Interviewer: The target is a YqcC family protein from Aliiglaciecola: MTISRTEILNRLSNLEVVMRREKLWAAQAPSQDALKSELPFAFDTLSIEQWLQFVFIPKMTELINRGLALPNSMVILPAVQNSLREEDYPLVYKAINEIDLLFNAGNPKS

The starting binder is an antibody Fv: VH: EVQLVESGGGLVQPGGSLRLSCAASGFTFFYYYDSWVRQAPGKGLEWVSLIVGSSRTNYADSVKGRFIISRDNSKNTLYLQMNSLRAEDTAVYYCARYEDFSLEPVWGQGTTVTVSS VL: DIQLTQSPSFLSASVGDRVTITCRASQGISPLLAWYQQKPGKAPKLLIYGISYLQSGVPSRFSGSGSGTEFKLTISSLQPEDFATYYCQQLSKSPTLTFGQGTRLEIK

The two are predicted to dock like this:
């Protein structure tokens, strides 16, 4: 029923860990212009791994740490599937799916 | 439960103006990609305008310079100011919202605009 | 600008048939592809988002697939309530939202 903020933080931490393990964590940030994308997932300017590292994780962490409202739904896995193969990145796939499921209880396939 | 409800449609003469509203309810997360989409009688769906946040806007070429999209976050309401209306602007106008971090849009029921002498 | 072209524009089929509607993009772009069903006088109803994810409450006979520039909506066993017009829709940079021209599915 109520989404645990502590559990979300743990899942975000795990996402960072598995992104580092699977060699998707970059040392250098994208340009400020790339970060200003007007489209969902910044799909016109960022790779999905850049979006996860430099947009998604920081924004979710800020929302949680500041006690701000959380998203009503979470549908990230399809964006990952578009550019990363599961056989190459199984741990990142699992981590993202678990985050999506946490927010979309009962309807992960809808 | 999230919902979008359009209002403000009606009959207007060519060259006239009309302001559409889209009232949002049930949304607790506040980062949105809001749009207006229209459908002329017997025709397909046509995107009209998009607003991200409170000030970043885009328009279809067919309405650029005549229509103004805006959002009042204190009232949870999206607006479309339509000026210099033409017969080809006759359509059902829908609002649609994408919430950030989701691929799933929410649609309103539509409001009808008729531009006729 | 990016254009979506649906084929066929009209489709006549019988209850129980398997039908497939194709949406082609003028260039390879966004994974943000959705399919809508619309009946006369009604708002479009979302069926599928993110290429292949079924919206809550939509029957499992509907499925989506595709990649690159070609995407498909499949109805595995057509039902009487499925006779409608179907649209694909994609987010793009220009224009920001792009719709296909529609496919009208009629009873044979």
């Amino acid at each position: 029923m109520t989404i645990s903020r502590t559990e979300i933080l743990n899942r975000l931490s795990n996402l960072e860990v598995v992104m580092r393990r699977e060699k998707l964590w970059a040392a250098q940030a994208p340009s400020q212009d790339a970060l200003k994308s007007e489209l969902p997932f910044a799909f016109d300017t960022l790779s999905i791994e850049q979006w996860l590292q430099f947009v998604f994780i920081p924004k979710m962490t800020e929302l949680i740490n500041r006690g701000l409202a959380l998203p009503n739904s979470m549908v990230i896995l399809p964006a990952v599937q578009n550019s990363l193969r599961e056989e190459d990145y199984p741990l990142v796939y699992k981590a993202i799916n678990e985050i999506d499921l946490l927010f979309n209880a009962g309807n992960p396939k809808s | 439960e999230v919902q979008l409800v359009e209002s403000g449609g009606g009959l207007v003469q060519p060259g006239g103006s009309l302001r559409l509203s889209c009232a949002a309810s049930g949304f607790t997360f506040f980062y949105y990609y809001d749009s207006w989409v229209r459908q002329a009688p017997g025709k397909g769906l046509e995107w009209v305008s998009l607003i991200v946040g409170s000030s970043r806007t885009n328009y279809a070429d067919s309405v650029k310079g005549r229509f103004i999209i805006s959002r009042d976050n204190s009232k949870n309401t999206l607006y479309l100011q339509m000026n210099s209306l033409r017969a080809e602007d006759t359509a059902v106008y829908y609002c649609a919202r994408y919430e950030d971090f989701s691929l799933e849009p929410v649609w309103g029921q539509g409001t009808t605009v008729t531009v006729s002498s | 600008d990016i254009q979506l072209t649906q084929s066929p524009s009209f489709l006549s089929a019988s209850v129980g048939d398997r039908v497939t509607i194709t949406c082609r993009a003028s260039q390879g772009i966004s994974p943000l592809l959705a399919w809508y069903q619309q009946k006369p006088g009604k708002a479009p109803k979302l069926l599928i988002y993110g290429i292949s994810y079924l919206q809550s409450g939509v029957p499992s006979r509907f499925s989506g697939s595709g990649s690159g520039t070609e995407f498909k909506l499949t109805i595995s066993s057509l039902q009487p309530e499925d006779f409608a017009t179907y649209y694909c829709q994609q987010l793009s940079k220009s224009p920001t939202l792009t719709f296909g021209q529609g496919t009208r599915l009629e009873i044979k």

H: and L: mark its heavy and light chains, each numbered sequentially; target residues have no prefix. Where does it sit?

Designer: H:F101, in CDR-H3, lies among W51, F56, K59, M60, P71 and M74, its backbone hydrogen-bonded to V75. The light chain covers P40, F43 and P78. All structures and outcomes here are computed, not measured.

Interviewer: H:R56, in CDR-H2, grazes E38. How does binding shift, if at all, with H:R56Y?

Designer: Downward, by prediction, and no reliable pose emerges. Losing a positive charge near acidic E38 may be the reason.

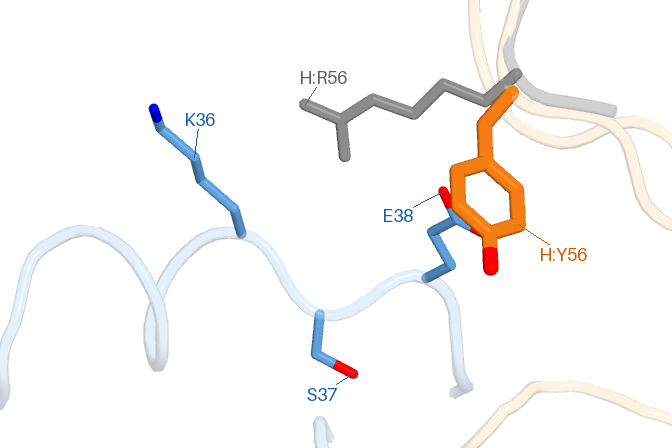
H:R56Y, overlaid on the parent's pose near S37 and E38, with the old side chain gray, the new orange and target residues blue. Dashes in these pictures mark polar contacts in a single prediction; the text follows the consensus of the predictions, so the two can differ.

Interviewer: L:L32, in CDR-L1, rests against P40 and F43. Is L:L32M worth synthesizing for tighter binding?

Designer: Probably not; predicted binding looks unchanged. Methionine keeps P40 but loses F43, so a flexible hydrophobic chain seems merely tolerated.

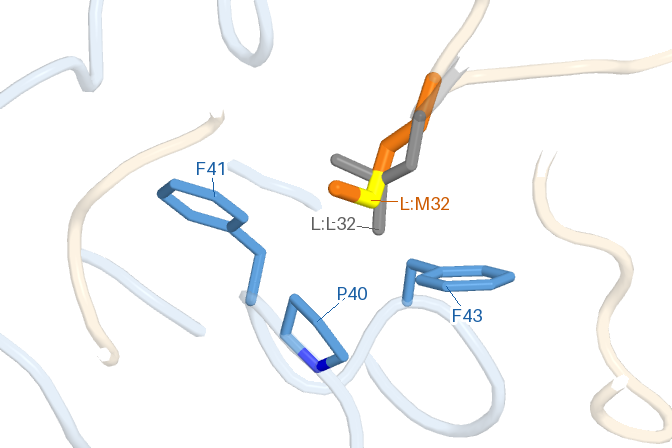
L:L32M beside P40, F41 and F43.

Interviewer: L:Y53 meets P78, L:Q55 has no lasting contact, and L:L91 touches P40 and F43. Would L:Y53R, L:Q55K and L:L91Q together loosen the hold?

Designer: Yes, it is predicted to loosen, with no dependable pose. Polar replacements may suit those nonpolar surfaces poorly, though no single edit can be blamed.

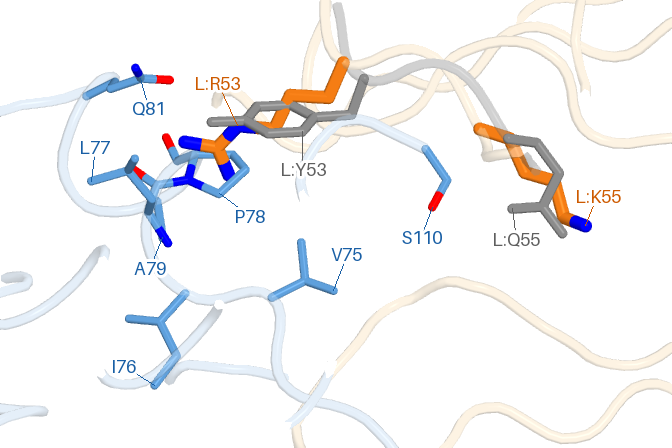
L:Y53R and L:Q55K, overlaid on the parent's pose near V75, L77 and P78.

Interviewer: H:F101 occupies that pocket by W51 and F56. Does H:F101I reduce binding?

Designer: Yes, in the model. Isoleucine keeps F56, P71, M74 and the V75 bond but loses W51, K59 and M60. The pose moves, and hydrogen bonds to N72 and S73 disappear. The smaller, branched side chain probably underfills the pocket.

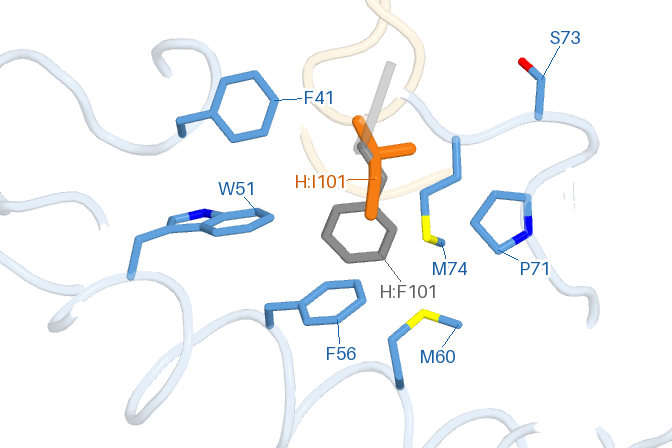
H:F101I among W51, F56, M60, P71 and M74.

Interviewer: L:P31, in CDR-L1, leans on N82. Tag L:P31K: better, worse or tie.

Designer: Worse, as predicted, and the binder cannot be placed with confidence. Proline's rigidity may hold this loop in shape.

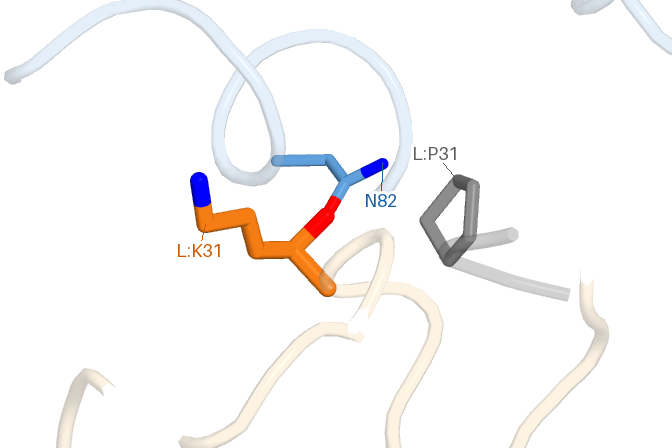
L:P31K near N82.

Interviewer: H:Y31, in CDR-H1, brushes K59; L:S30 meets F43, and L:L32 meets P40 and F43. How does binding shift with H:Y31H, L:S30T and L:L32I?

Designer: The prediction hardly shifts. Histidine finds no stable partner, while threonine and isoleucine preserve the old contacts. Hydrogen bonds to the E38 and L70 backbones appear elsewhere, but L:L91 loses F43, perhaps evening things out.

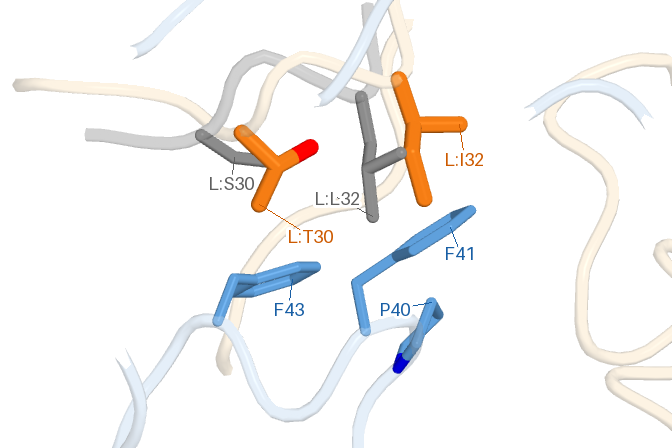
L:L32I and L:S30T beside P40, F41 and F43.

Interviewer: H:F29 touches L63, L70 and P71; H:Y33 touches L39 and P40; H:L103 touches F41, V75 and P78. Is a variant with H:F29W, H:Y33D and H:L103I worth making?

Designer: No, it is expected to bind worse. Tryptophan trades L70 for K59, aspartate keeps only P40, and isoleucine adds A79 and a backbone bond to V75. Aspartate may be unwelcome near acidic E38, but the edits aren't separated.

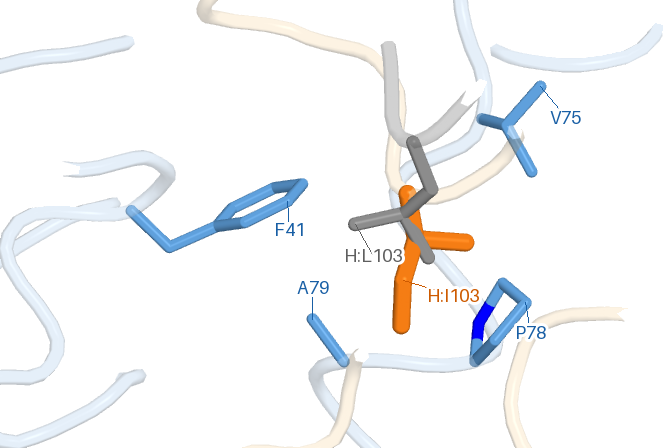
H:L103I beside F41, V75, P78 and A79.

Interviewer: Would H:Y31N alone, replacing the tyrosine that skims K59, loosen the hold?

Designer: No, the modelled hold is about the same. Asparagine makes no lasting contact, although H:V2 and H:G26 now reach N72. The tyrosine apparently contributes little.

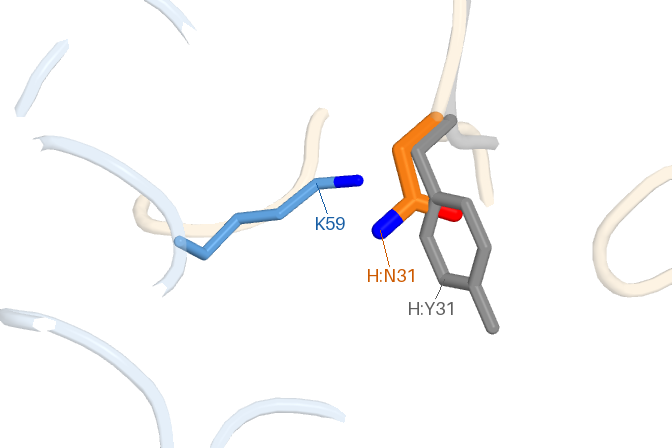
H:Y31N near K59.

Interviewer: L:Y53, in CDR-L2, lies against P78. Does L:Y53W reduce binding?

Designer: No, predicted binding holds. Tryptophan adds L77 and H:E104 pairs with K109, while H:L103 loses V75. Either aromatic ring seems adequate over P78.

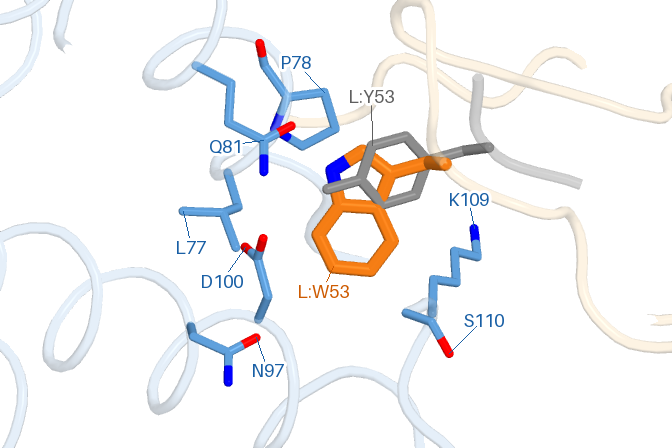
L:Y53W beside L77 and P78.

Interviewer: H:Y31 skims K59, H:D100 forms a salt bridge with it, and L:L32 covers P40 and F43. Tag the combination H:Y31K, H:D100E and L:L32F.

Designer: Better, by prediction, so it becomes the parent. Phenylalanine spans P40, F41 and F43. Lysine only grazes S37, and glutamate gives up the bridge to brush F41. Aromatic packing is a plausible explanation, but none of these edits is isolated.

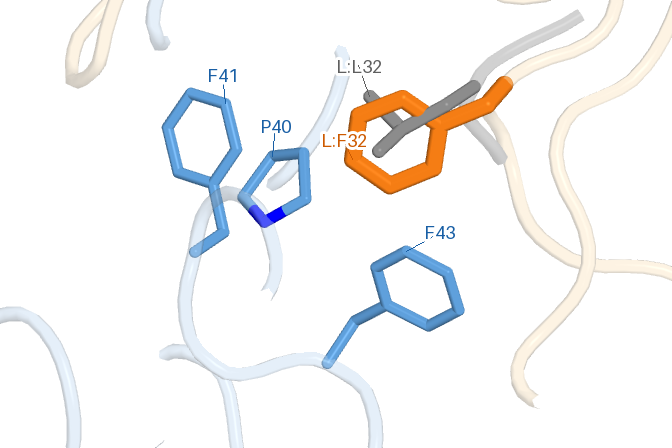
L:L32F beside P40, F41 and F43.

Interviewer: In this parent H:F101 fills its pocket, H:L103 meets F41, P78 and A79 and bonds to the V75 backbone, and L:G50 just reaches P78. How does binding shift with H:F101V, H:L103I and L:G50Y?

Designer: Downward, in the model, and the pose moves. Valine keeps only W51 and its V75 backbone bond, isoleucine touches just V75, and tyrosine covers V75 and P78. Given H:F101I, I suspect the emptied pocket, though the other edits may contribute.

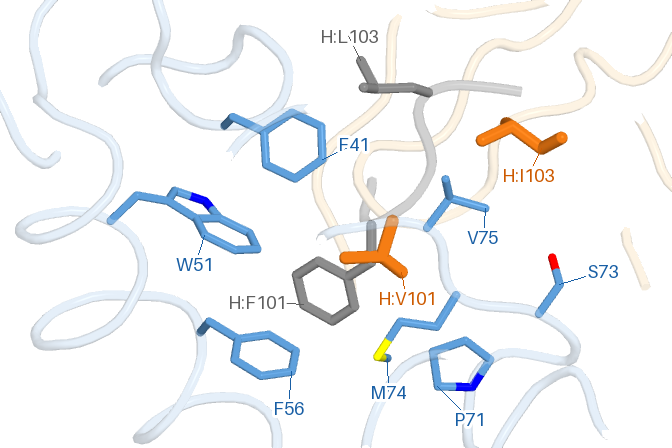
H:F101V and H:L103I near F41, W51, F56 and V75.

Interviewer: L:S56, in CDR-L2, has no regular partner. Is L:S56Q worth synthesizing?

Designer: Probably not; computed binding looks unchanged. Glutamine only brushes N107, suggesting this position is too peripheral to matter much.

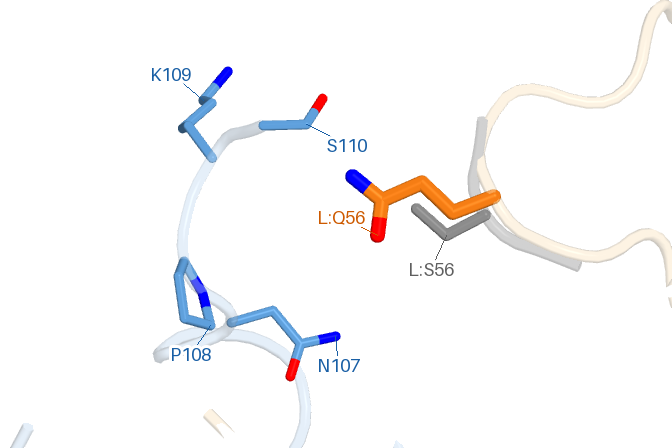
L:S56Q near N107 and K109.

Interviewer: H:E99, in CDR-H3, now only skirts N72 and S73. Would H:E99G loosen the hold?

Designer: No, the predicted hold stays level. Glycine makes no stable contact, so the glutamate seems dispensable in this parent.

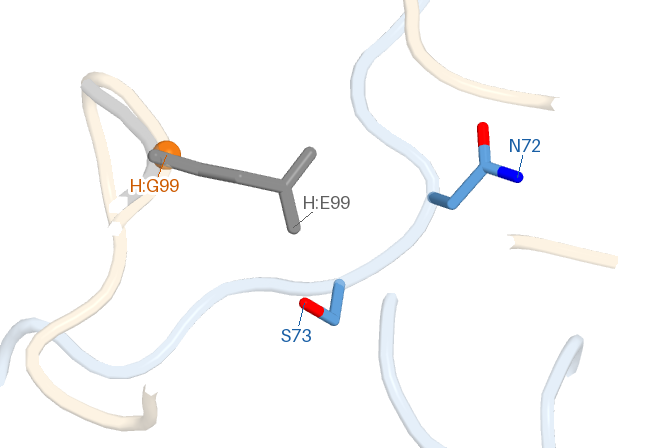
H:E99G near N72 and S73.

Interviewer: H:Y33, in CDR-H1, lies along E38, L39 and P40 and hydrogen-bonds to the L39 backbone. Does H:Y33A reduce binding?

Designer: No, predicted binding increases, and this becomes the parent. Alanine touches only P40, but H:K31 meets E38, H:R56 forms a salt bridge with D44, and H:E100 bonds backbone to backbone with F41. Removing the ring probably lets this target loop settle closer. Aspartate was smaller too, but it brought a charge and came with other edits.

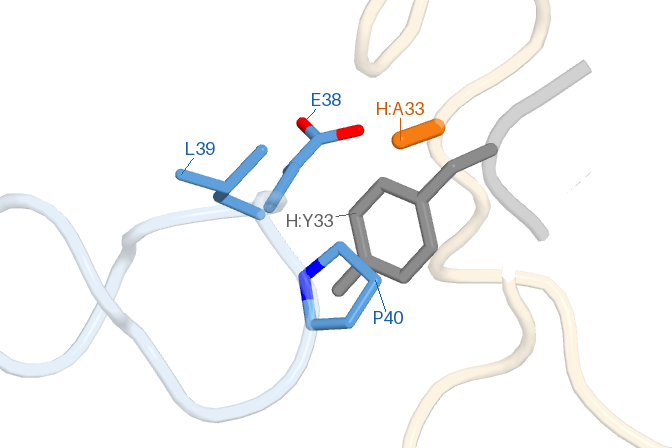
H:Y33A beside E38, L39 and P40.

Interviewer: L:S30, in CDR-L1, now lightly touches F43 and N82. Tag L:S30R.

Designer: A predicted tie. Arginine touches the same residues just as lightly. H:E100 gains a bridge to K59 while H:L103 loses A79 and its V75 bond, changes that may cancel.

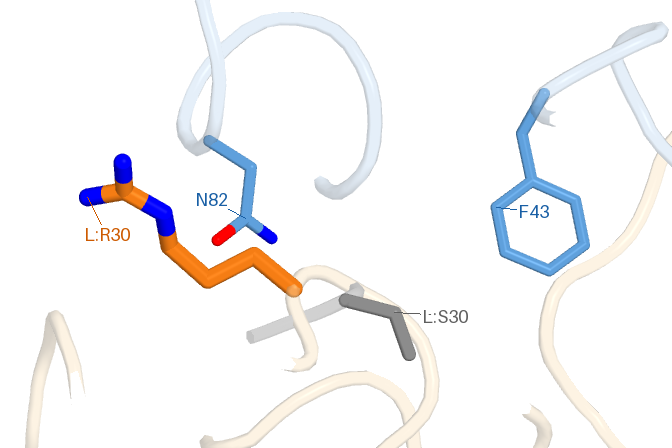
L:S30R near F43 and N82.

Interviewer: H:L103, in CDR-H3, sits against F41, P78 and A79, with a backbone bond to V75. How does binding shift with H:L103P?

Designer: Upward, by prediction, and the edit is kept. Proline cannot donate a backbone hydrogen bond, but it nestles against F41, V75 and P78. H:Y98 reaches P40 as H:A33 leaves it, and L:P31 gains P78. Proline may stiffen the loop in a shape that fits.

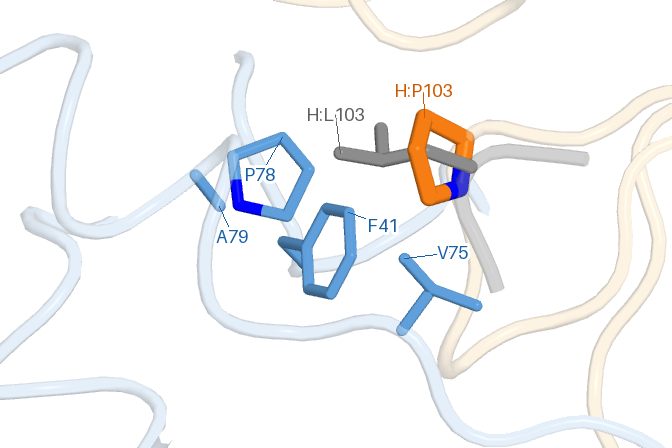
H:L103P beside F41, V75, P78 and A79.

Interviewer: Which design comes out best?

Designer: That one, carrying H:Y31K, H:Y33A, H:D100E, H:L103P and L:L32F. It is predicted to bind far better than the start, with a confidently modelled interface.

Its sequence is: VH: EVQLVESGGGLVQPGGSLRLSCAASGFTFFKYADSWVRQAPGKGLEWVSLIVGSSRTNYADSVKGRFIISRDNSKNTLYLQMNSLRAEDTAVYYCARYEEFSPEPVWGQGTTVTVSS VL: DIQLTQSPSFLSASVGDRVTITCRASQGISPFLAWYQQKPGKAPKLLIYGISYLQSGVPSRFSGSGSGTEFKLTISSLQPEDFATYYCQQLSKSPTLTFGQGTRLEIK

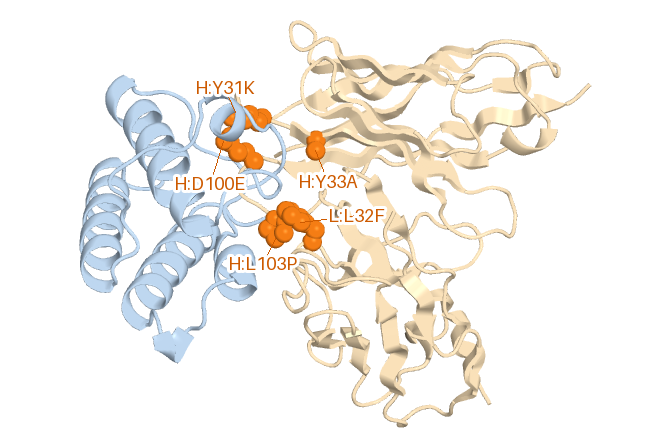
The whole final complex, target pale blue and binder pale orange, with side chains that differ from the start as orange spheres.

Interviewer: What does this target want from a binder?

Designer: The predictions favor nonpolar packing at the center: phenylalanine at H:101 in the W51, F56 and M74 pocket, proline at H:103 against F41, V75 and P78, and an aromatic ring at L:53 over P78. The P40, F41 and F43 patch takes hydrophobic side chains at L:32 and L:91, with L:F32 favored only as part of a combination. Alanine at H:33 appears to leave room for the loop from E38 to D44, where H:R56 supplies a complementary charge.

The predictions argue against shrinking H:F101, swapping H:R56 for tyrosine or L:P31 for lysine, and, less certainly, putting polar residues over the nonpolar patches. The edits tried at L:30, L:56 and H:99 make little predicted difference.